# An antibody against an HTH cro/C1-type domain-containing protein

The most distinctive residue of this site was the methionine at the very start of the target chain, which lay where the antibody's two variable domains met. The target was an HTH cro/C1-type domain-containing protein, and the binder was an antibody Fv. Every structure and binding effect I will describe was computed, not measured.

Here is the target: MTDLGLYLAKKSINKAEVSRRTGISKSRLSQLSGNDTTKLRADELYLIALAIDANPCELLREICKDLKLLRV

And here is the starting design: VH: QVQLVQSGAEVKKPGSSVKVSCKASGGTLNNYVISWVRQAPGQGLEYLGYIVSNFDLDNYNEKFKGRVTITADKSTSTAYMELSSLRSEDTAVYYCARTDVTSKSGSYNMDVWGQGTMVTVSS VL: DVVMTQSPLSLPVTLGQPASISCRSSQSLLNGNRVNKLNWFQQRPGQSPRRLIYKASNRSSGVPDRFSGSGSGTDFTLKISRVEAEDVGVYYCMQSLQAPYTFGQGTKLEIK

Modelled complex:
Amino acid sequence: MTDLGLYLAKKSINKAEVSRRTGISKSRLSQLSGNDTTKLRADELYLIALAIDANPCELLREICKDLKLLRV
Amino acid sequence: QVQLVQSGAEVKKPGSSVKVSCKASGGTLNNYVISWVRQAPGQGLEYLGYIVSNFDLDNYNEKFKGRVTITADKSTSTAYMELSSLRSEDTAVYYCARTDVTSKSGSYNMDVWGQGTMVTVSS
Amino acid sequence: DVVMTQSPLSLPVTLGQPASISCRSSQSLLNGNRVNKLNWFQQRPGQSPRRLIYKASNRSSGVPDRFSGSGSGTDFTLKISRVEAEDVGVYYCMQSLQAPYTFGQGTKLEIK
Repeated sequence: MTDLGLYLAKKSINKAEVSRRTGISKSRLSQLSGNDTTKLRADELYLIALAIDANPCELLREICKDLKLLRV
Repeated sequence: QVQLVQSGAEVKKPGSSVKVSCKASGGTLNNYVISWVRQAPGQGLEYLGYIVSNFDLDNYNEKFKGRVTITADKSTSTAYMELSSLRSEDTAVYYCARTDVTSKSGSYNMDVWGQGTMVTVSS
Repeated sequence: DVVMTQSPLSLPVTLGQPASISCRSSQSLLNGNRVNKLNWFQQRPGQSPRRLIYKASNRSSGVPDRFSGSGSGTDFTLKISRVEAEDVGVYYCMQSLQAPYTFGQGTKLEIK
């Protein structure tokens, strides 16, 4: 399960409702939630955040919380 | 604190269906991912799928697509796994397991397991 | 599907001695955040599985510190520094990078 999938699970939000409001298919939402190999697009991130009444910047920060810049 | 209590053992004929329940005791299914894993006698673990109880987000093993249905009832804090068109090779112990999505592990991790439900498919 | 291969499949160990179990994946388990999506489970005889390790190296709550996980990418190791009688059982690795999530074949740990 991806960090996006865990975030959505915490929010207790209906997948069918998110799908209707964003135009992202239920199948795509399942892939984005379950498969780290499925790439999340910036427009998908933004639309999902709006559909769940979340700040898009906060969602981005949460799903990227483990990222670090390389040492140079 | 939270326990997963599964329904009792079942004996089924080939071609029939089985529905196994998994009830959260001492808590709710809210903020949980419920996963289903089976183990044939003397064999290893095999993933079936999961559901996020509040989001209707599911993920199924394609090996079982068309035969497995995973659902949840939030009002009773109970998850269900139904396997149809049963075959003798479906004889196994079926486990439910949860992932607490509020956990700091930040991972799909199946940290609490049910006691298992033996399903026997025989003529 | 991601194939998980464990070795050895049978591991007899003398009490108090170290044990080491290898798990190899058919593809890297590092996600885009450089996190290894690898878990270890223990199944004692007649019991349900129990999670030991998540994210390759993090011990679950209540797991003794004699258990440790290491490795990255495709090669992972579970180590028990000093085997105790309660450690008898079957050990499984599992990847959670990509559905369907898959387990290794299991390693049966026995006391000599």

Numbering is sequential along each chain. Antibody residues carry the label VH or VL, and all others belong to the target. Each variant was built on the running best, and its mutations were carried forward only if predicted binding improved.

## The loops around Met1 and Lys15

We begin with VH L57W, VL N31Y and VL N33M. Per the model, binding moved downward relative to the starting design. VH Leu57 had rested against Lys15, Ser30 and Ser33. VL Asn31 had hydrogen-bonded to Asp36, and VL Asn33 to Asp3 and the Ile63 backbone. Losing those small polar groups may have hurt, but the variant could not be placed reliably, so its contacts were unknown.

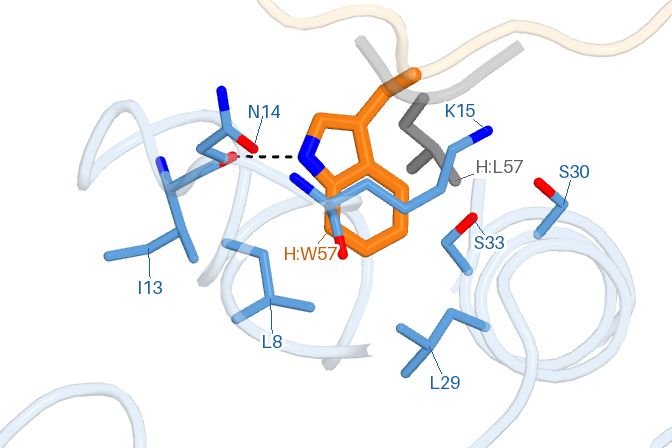
VH L57W is shown near Lys15, Ser30 and Ser33, with the old side chain gray, the new one orange and target residues blue. Each close-up shows one of several predicted models, with close polar atoms joined by dashes; the text goes by what most predictions agree on, which may be fewer bonds.

Next came VH Y50N, VH V101I and VL G32A. The predicted verdict was destabilizing for binding. VH Tyr50 had lain against Met1, and VH Val101 against Leu6, Ala9 and Lys10, while VL Gly32 grazed Leu67. Again no trustworthy structure emerged, so I can only suggest that Met1 missed its aromatic neighbor.

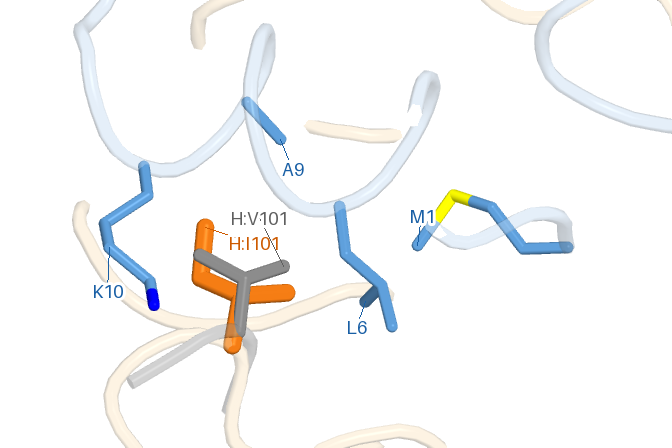
VH V101I is shown with Leu6, Ala9 and Lys10.

Following VH D56W and VH L57Y, the complex showed essentially unchanged predicted binding. The tryptophan only brushed Lys15, giving up the backbone hydrogen bond that VH Asp56 had made. The tyrosine left Lys15 but reached Gly34 and bonded to the Ser30 backbone. Gains and losses may have cancelled, and neither mutation was kept.

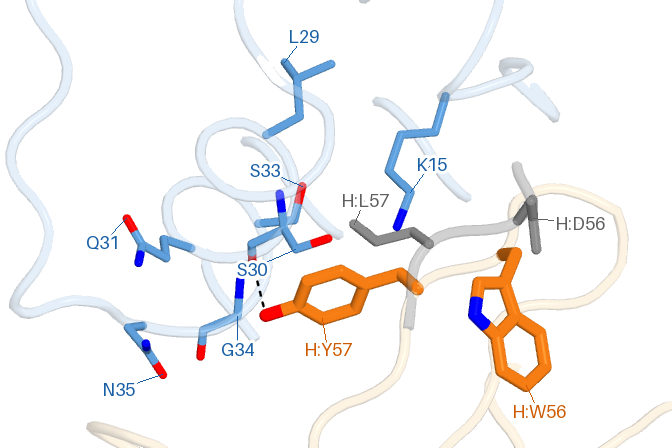
VH L57Y and VH D56W are shown with Lys15, Ser30, Ser33 and Gly34.

After VH F55I and VL L97I, modelled binding moved upward, and this became the running best. VH Phe55 had touched Leu8, Ile13, Asn14, Lys15 and Val18, with a backbone bond to Lys15, whereas isoleucine touched only Ser12 and Ile13. VL Ile97 kept the leucine's backbone bond and packing with Asp36 but let go of Thr37. These reduced contacts did not explain the gain.

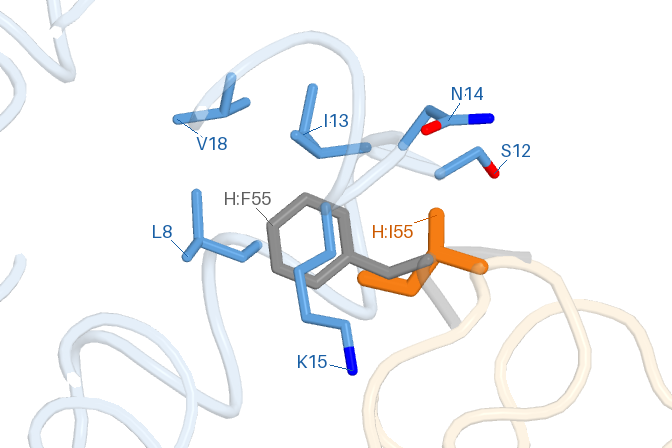
VH F55I is shown with Leu8, Ser12, Ile13 and Lys15.

## The Ser12 loop and the target's two ends

For VH N54F, VH L57Y and VH Y108F, the computed verdict was strongly destabilizing. In the running best, VH Asn54 hydrogen-bonded to Ser12 and the Ala9 backbone, but phenylalanine found no lasting contact there. VH Tyr57 again bonded to the Ser30 backbone, and VH Phe108 still lay against Met1. Since VH Tyr57 had been tolerated earlier, I would suspect the other mutations, particularly the loss of the asparagine.

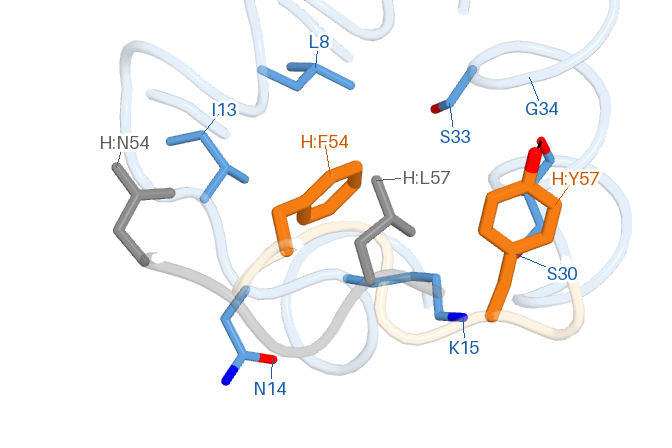
VH L57Y and VH N54F are shown with Ile13, Lys15 and Ser30, the old binder laid onto the new pose.

Following VH S107M and VL R34Y, the complex showed impaired binding in the prediction. Methionine, like serine, merely skimmed Leu6. VL Arg34 had reached Leu70 and bonded to the Lys68 backbone, while tyrosine simply leaned on Leu67. The arginine's reach may have mattered, although contacts with Lys15 and Met1 were also lost elsewhere.

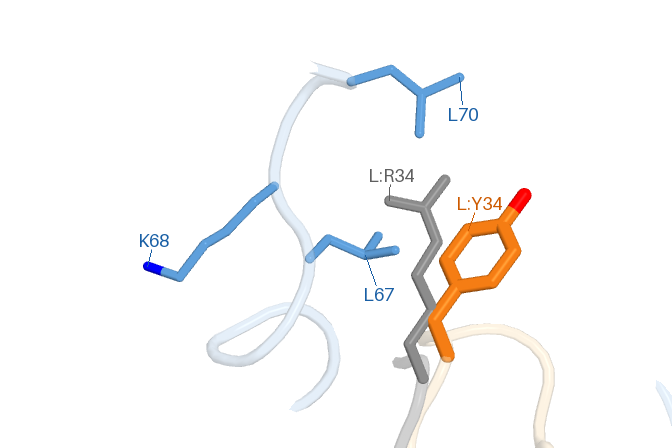
VL R34Y is shown with Leu67, Lys68 and Leu70.

With VH V33L and VH N54Q, binding moved downward, per the model. Leucine preserved the valine's contact with Met1. Glutamine still touched Ser12 but made none of the asparagine's hydrogen bonds, perhaps because an extra methylene carried the amide past its partners. The backbone bond between VL Ser96 and Met1 also disappeared.

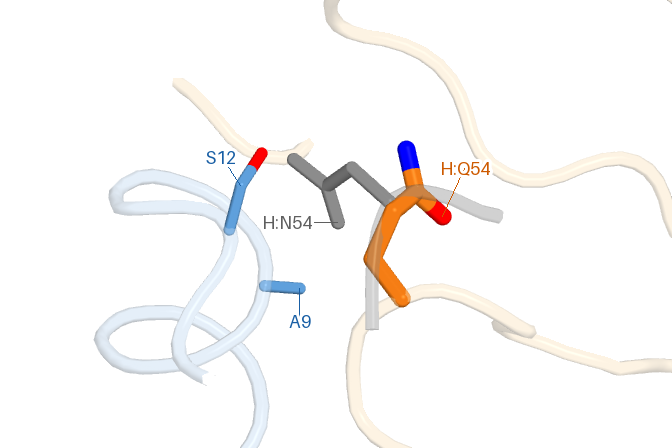
VH N54Q is shown with Ala9 and Ser12.

Then came VH Y108W and VL Y101F, and the predicted verdict was heavily destabilizing. VH Tyr108 had flanked Met1, and VL Tyr101 had hydrogen-bonded to the backbones of Met1 and Gly34. Phenylalanine lacks the hydroxyl for that bridge, and tryptophan might have crowded Met1, but there was no dependable structure to check either idea.

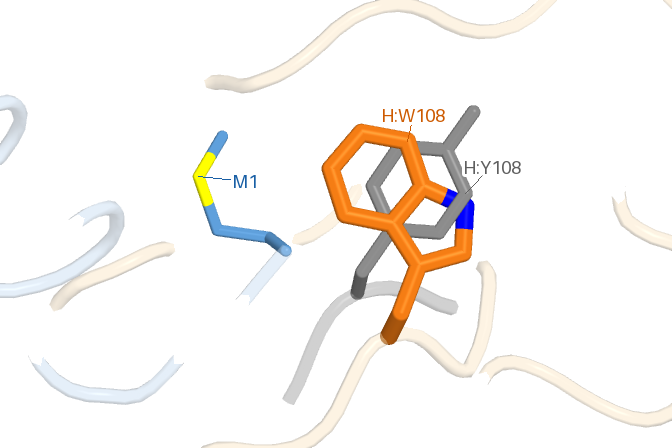
VH Y108W is shown beside Met1.

## The first helix and the Asn35 loop

Following VH I55Y, VH V101P and VL A99T, the complex showed improved predicted binding, and all three entered the running best. VH Tyr55 retained contact with Ile13, and proline covered Leu6, Ala9 and Lys10 as valine had. VL Thr99 kept the alanine's backbone bond to Asn35, adding a side-chain bond to it and contact with Gly34. The new hydroxyl may have helped, as may a loop stiffened by proline, but the effects could not be separated.

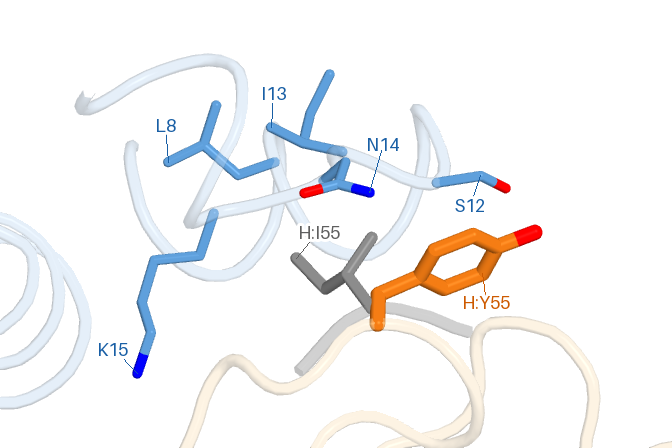
VH I55Y is shown with Ser12, Ile13 and Lys15.

After VH T99I and VH T102Y, modelled binding moved neither clearly up nor down, so the running best stood. VH residue 99 stayed at the fringe of Leu6. The tyrosine kept the threonine's contact with Lys10 and added a bond to its backbone. An extra hydrogen bond need not pay, since both partners must give up water to form it.

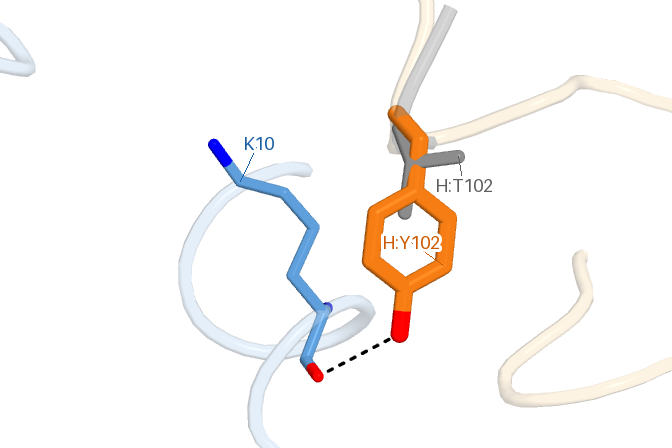
VH T102Y is shown beside Lys10.

For VH V52L and VH D56T, the computed verdict was destabilizing. Leucine met Ala9 just as valine had, while threonine traded the aspartate's packing and backbone bond with Lys15 for contact with Asn14. That bond had been lost without net cost in the VH D56W variant, so it was an incomplete explanation at best.

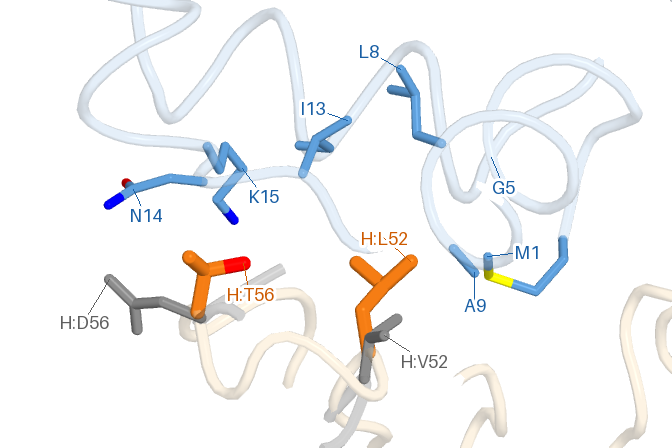
VH D56T and VH V52L are shown with Ala9, Asn14 and Lys15.

## Around Asp3 and Asp36

Following VL K37Y and VL T99F, the complex showed severely impaired predicted binding. VL Lys37 had formed a salt bridge with Asp36 and bonded to the Met1 backbone, whereas tyrosine hardly reached Asp3. Phenylalanine gave up the threonine's bonds to Asn35. The binder shifted, and VL Asn31 lost Asp36 too. This polar patch seemed poorly suited to that pair of bulky rings.

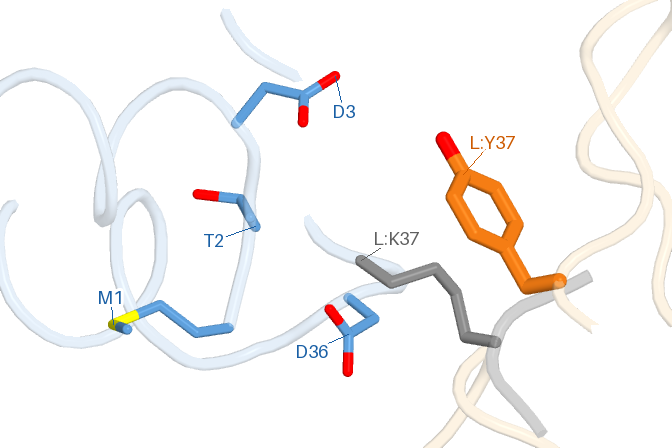
VL K37Y is shown with Met1, Asp3 and Asp36.

With VH L57Q, VL N33I and VL Y101L, binding moved sharply downward, per the model. The glutamine gained hydrogen bonds to Lys15 and the Ser30 backbone. However, VL Ile33 touched Cys64 and Leu67 without the asparagine's bonds to Asp3 and Ile63, and VL Leu101 abandoned Met1 and Gly34. The polar losses in VL probably dominated.

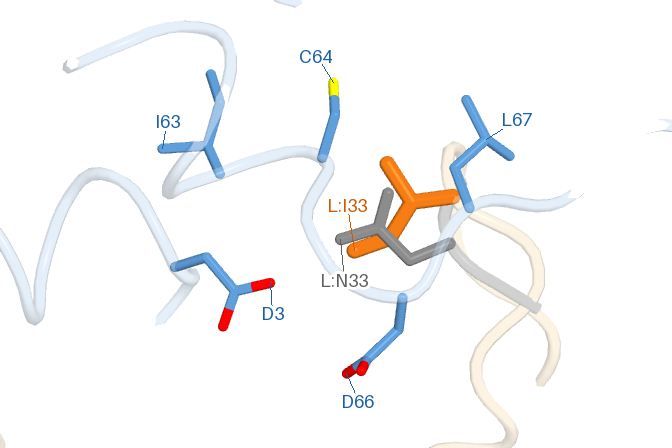
VL N33I is shown with Asp3, Ile63, Cys64 and Leu67.

For VL N33K and VL T99Q, the predicted verdict was destabilizing. Lysine kept the Ile63 backbone bond and formed a salt bridge with Asp3, which looked attractive. But glutamine lost the threonine's side-chain bond to Asn35, and VL Tyr101 lost its bond to Gly34. Pairing charges apparently did not make up for a poorer fit nearby.

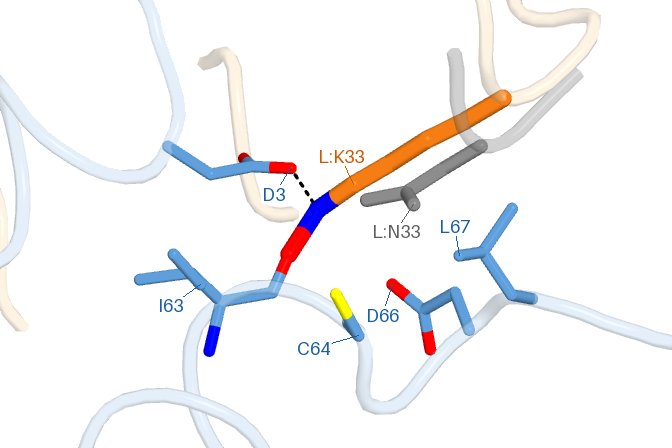
VL N33K is shown with Asp3, Ile63 and Leu67.

Following VH Y50N and VL N33Q, the complex showed greatly impaired binding in the model. VH Asn50 scarcely reached Met1, where the ring had packed. VL Gln33 held on to Ile63 and Leu67 but lost Asp3 and Asp66. Either loss could have been responsible, and both echoed earlier setbacks at these positions.

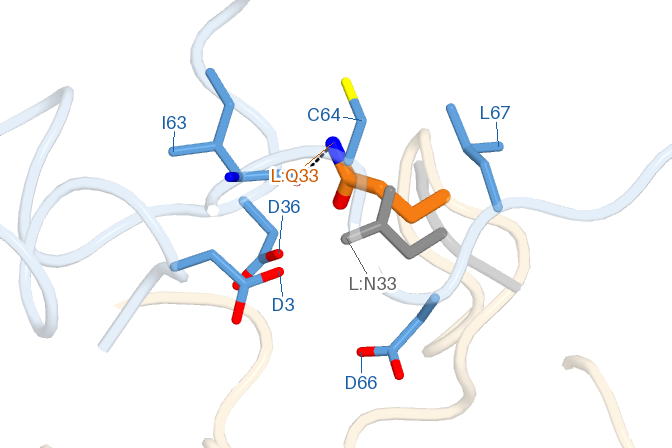
VL N33Q is shown with Asp3, Ile63, Asp66 and Leu67.

## Lys15 and the neighboring helices

After VH N30S and VH L57D, predicted binding moved upward, and both mutations joined the running best. VH residue 30 made no persistent contact before or after. Where leucine had only rested against Lys15, aspartate added a salt bridge to it and a hydrogen bond to Ser30. VH Tyr55 also gained a backbone bond with Lys15. Matching the lysine's charge was the likeliest reason, though the aspartate was never tested alone.

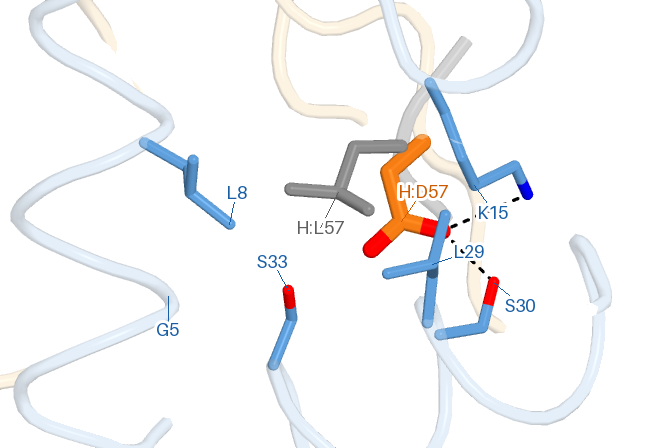
VH L57D is shown with Lys15, Ser30 and Ser33.

For VH P101I and VL S96D, the computed verdict was destabilizing. Isoleucine covered the same helical patch as proline, although VH Thr102 lost Lys10 and VH Tyr108 lost Met1. The aspartate dropped the serine's backbone bond with Met1 and brought a negative charge near Asp36. Repulsion or a rearranged VH loop could each have contributed.

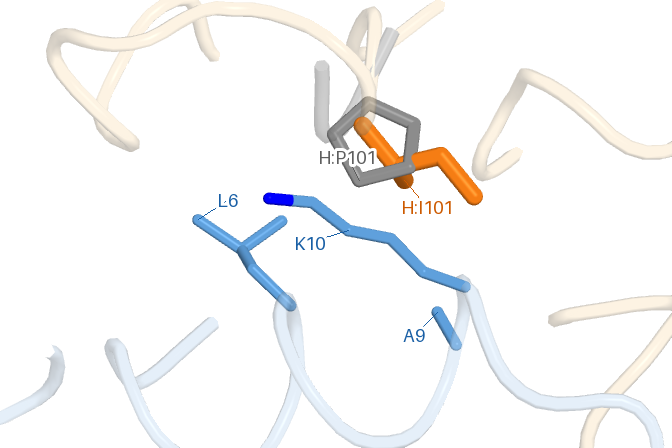
VH P101I is shown with Leu6, Ala9 and Lys10.

## The whole interface

The overall best carried VH N30S, F55Y, L57D and V101P, together with VL L97I and A99T. Its predicted binding was far better than that of the starting design, and its interface was modelled with confidence.

Here is its sequence: VH: QVQLVQSGAEVKKPGSSVKVSCKASGGTLSNYVISWVRQAPGQGLEYLGYIVSNYDDDNYNEKFKGRVTITADKSTSTAYMELSSLRSEDTAVYYCARTDPTSKSGSYNMDVWGQGTMVTVSS VL: DVVMTQSPLSLPVTLGQPASISCRSSQSLLNGNRVNKLNWFQQRPGQSPRRLIYKASNRSSGVPDRFSGSGSGTDFTLKISRVEAEDVGVYYCMQSIQTPYTFGQGTKLEIK

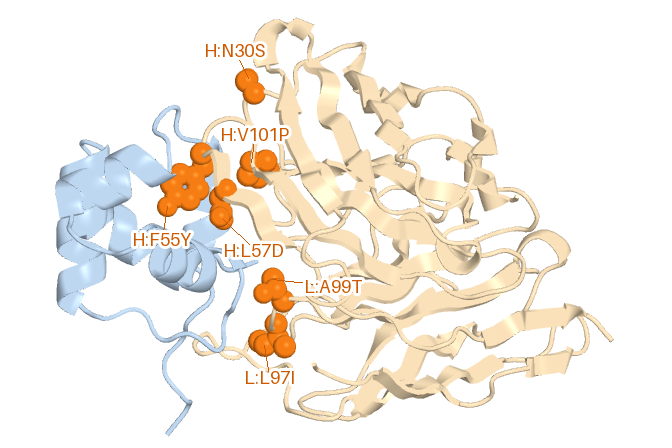
The final complex is shown with the target pale blue, the binder pale orange and the side chains that differ from the start as orange spheres.

So what did this target want? Mutations always came in groups, so these preferences are inferences. Around Met1, the predictions favored a cradle of VH Val33, VH Tyr50 and VH Tyr108, with the target backbone held by VL Ser96, VL Lys37 and the hydroxyl of VL Tyr101.

Elsewhere on VL, they favored well-fitted polar groups: asparagine at VL 31 and lysine at VL 37 for Asp36, asparagine at VL 33 for Asp3 and Ile63, arginine at VL 34 for the target's tail, and threonine at VL 99 for Asn35. On VH, they favored aspartate at VH 57 facing Lys15, tyrosine at VH 55 beside it, asparagine at VH 54, and a compact proline at VH 101 against the first helix.

The predictions went against variants that removed the rings around Met1, lengthened the short amides at VH 54 and VL 33, or replaced the hydrogen-bonding side chains of VL with hydrophobic bulk.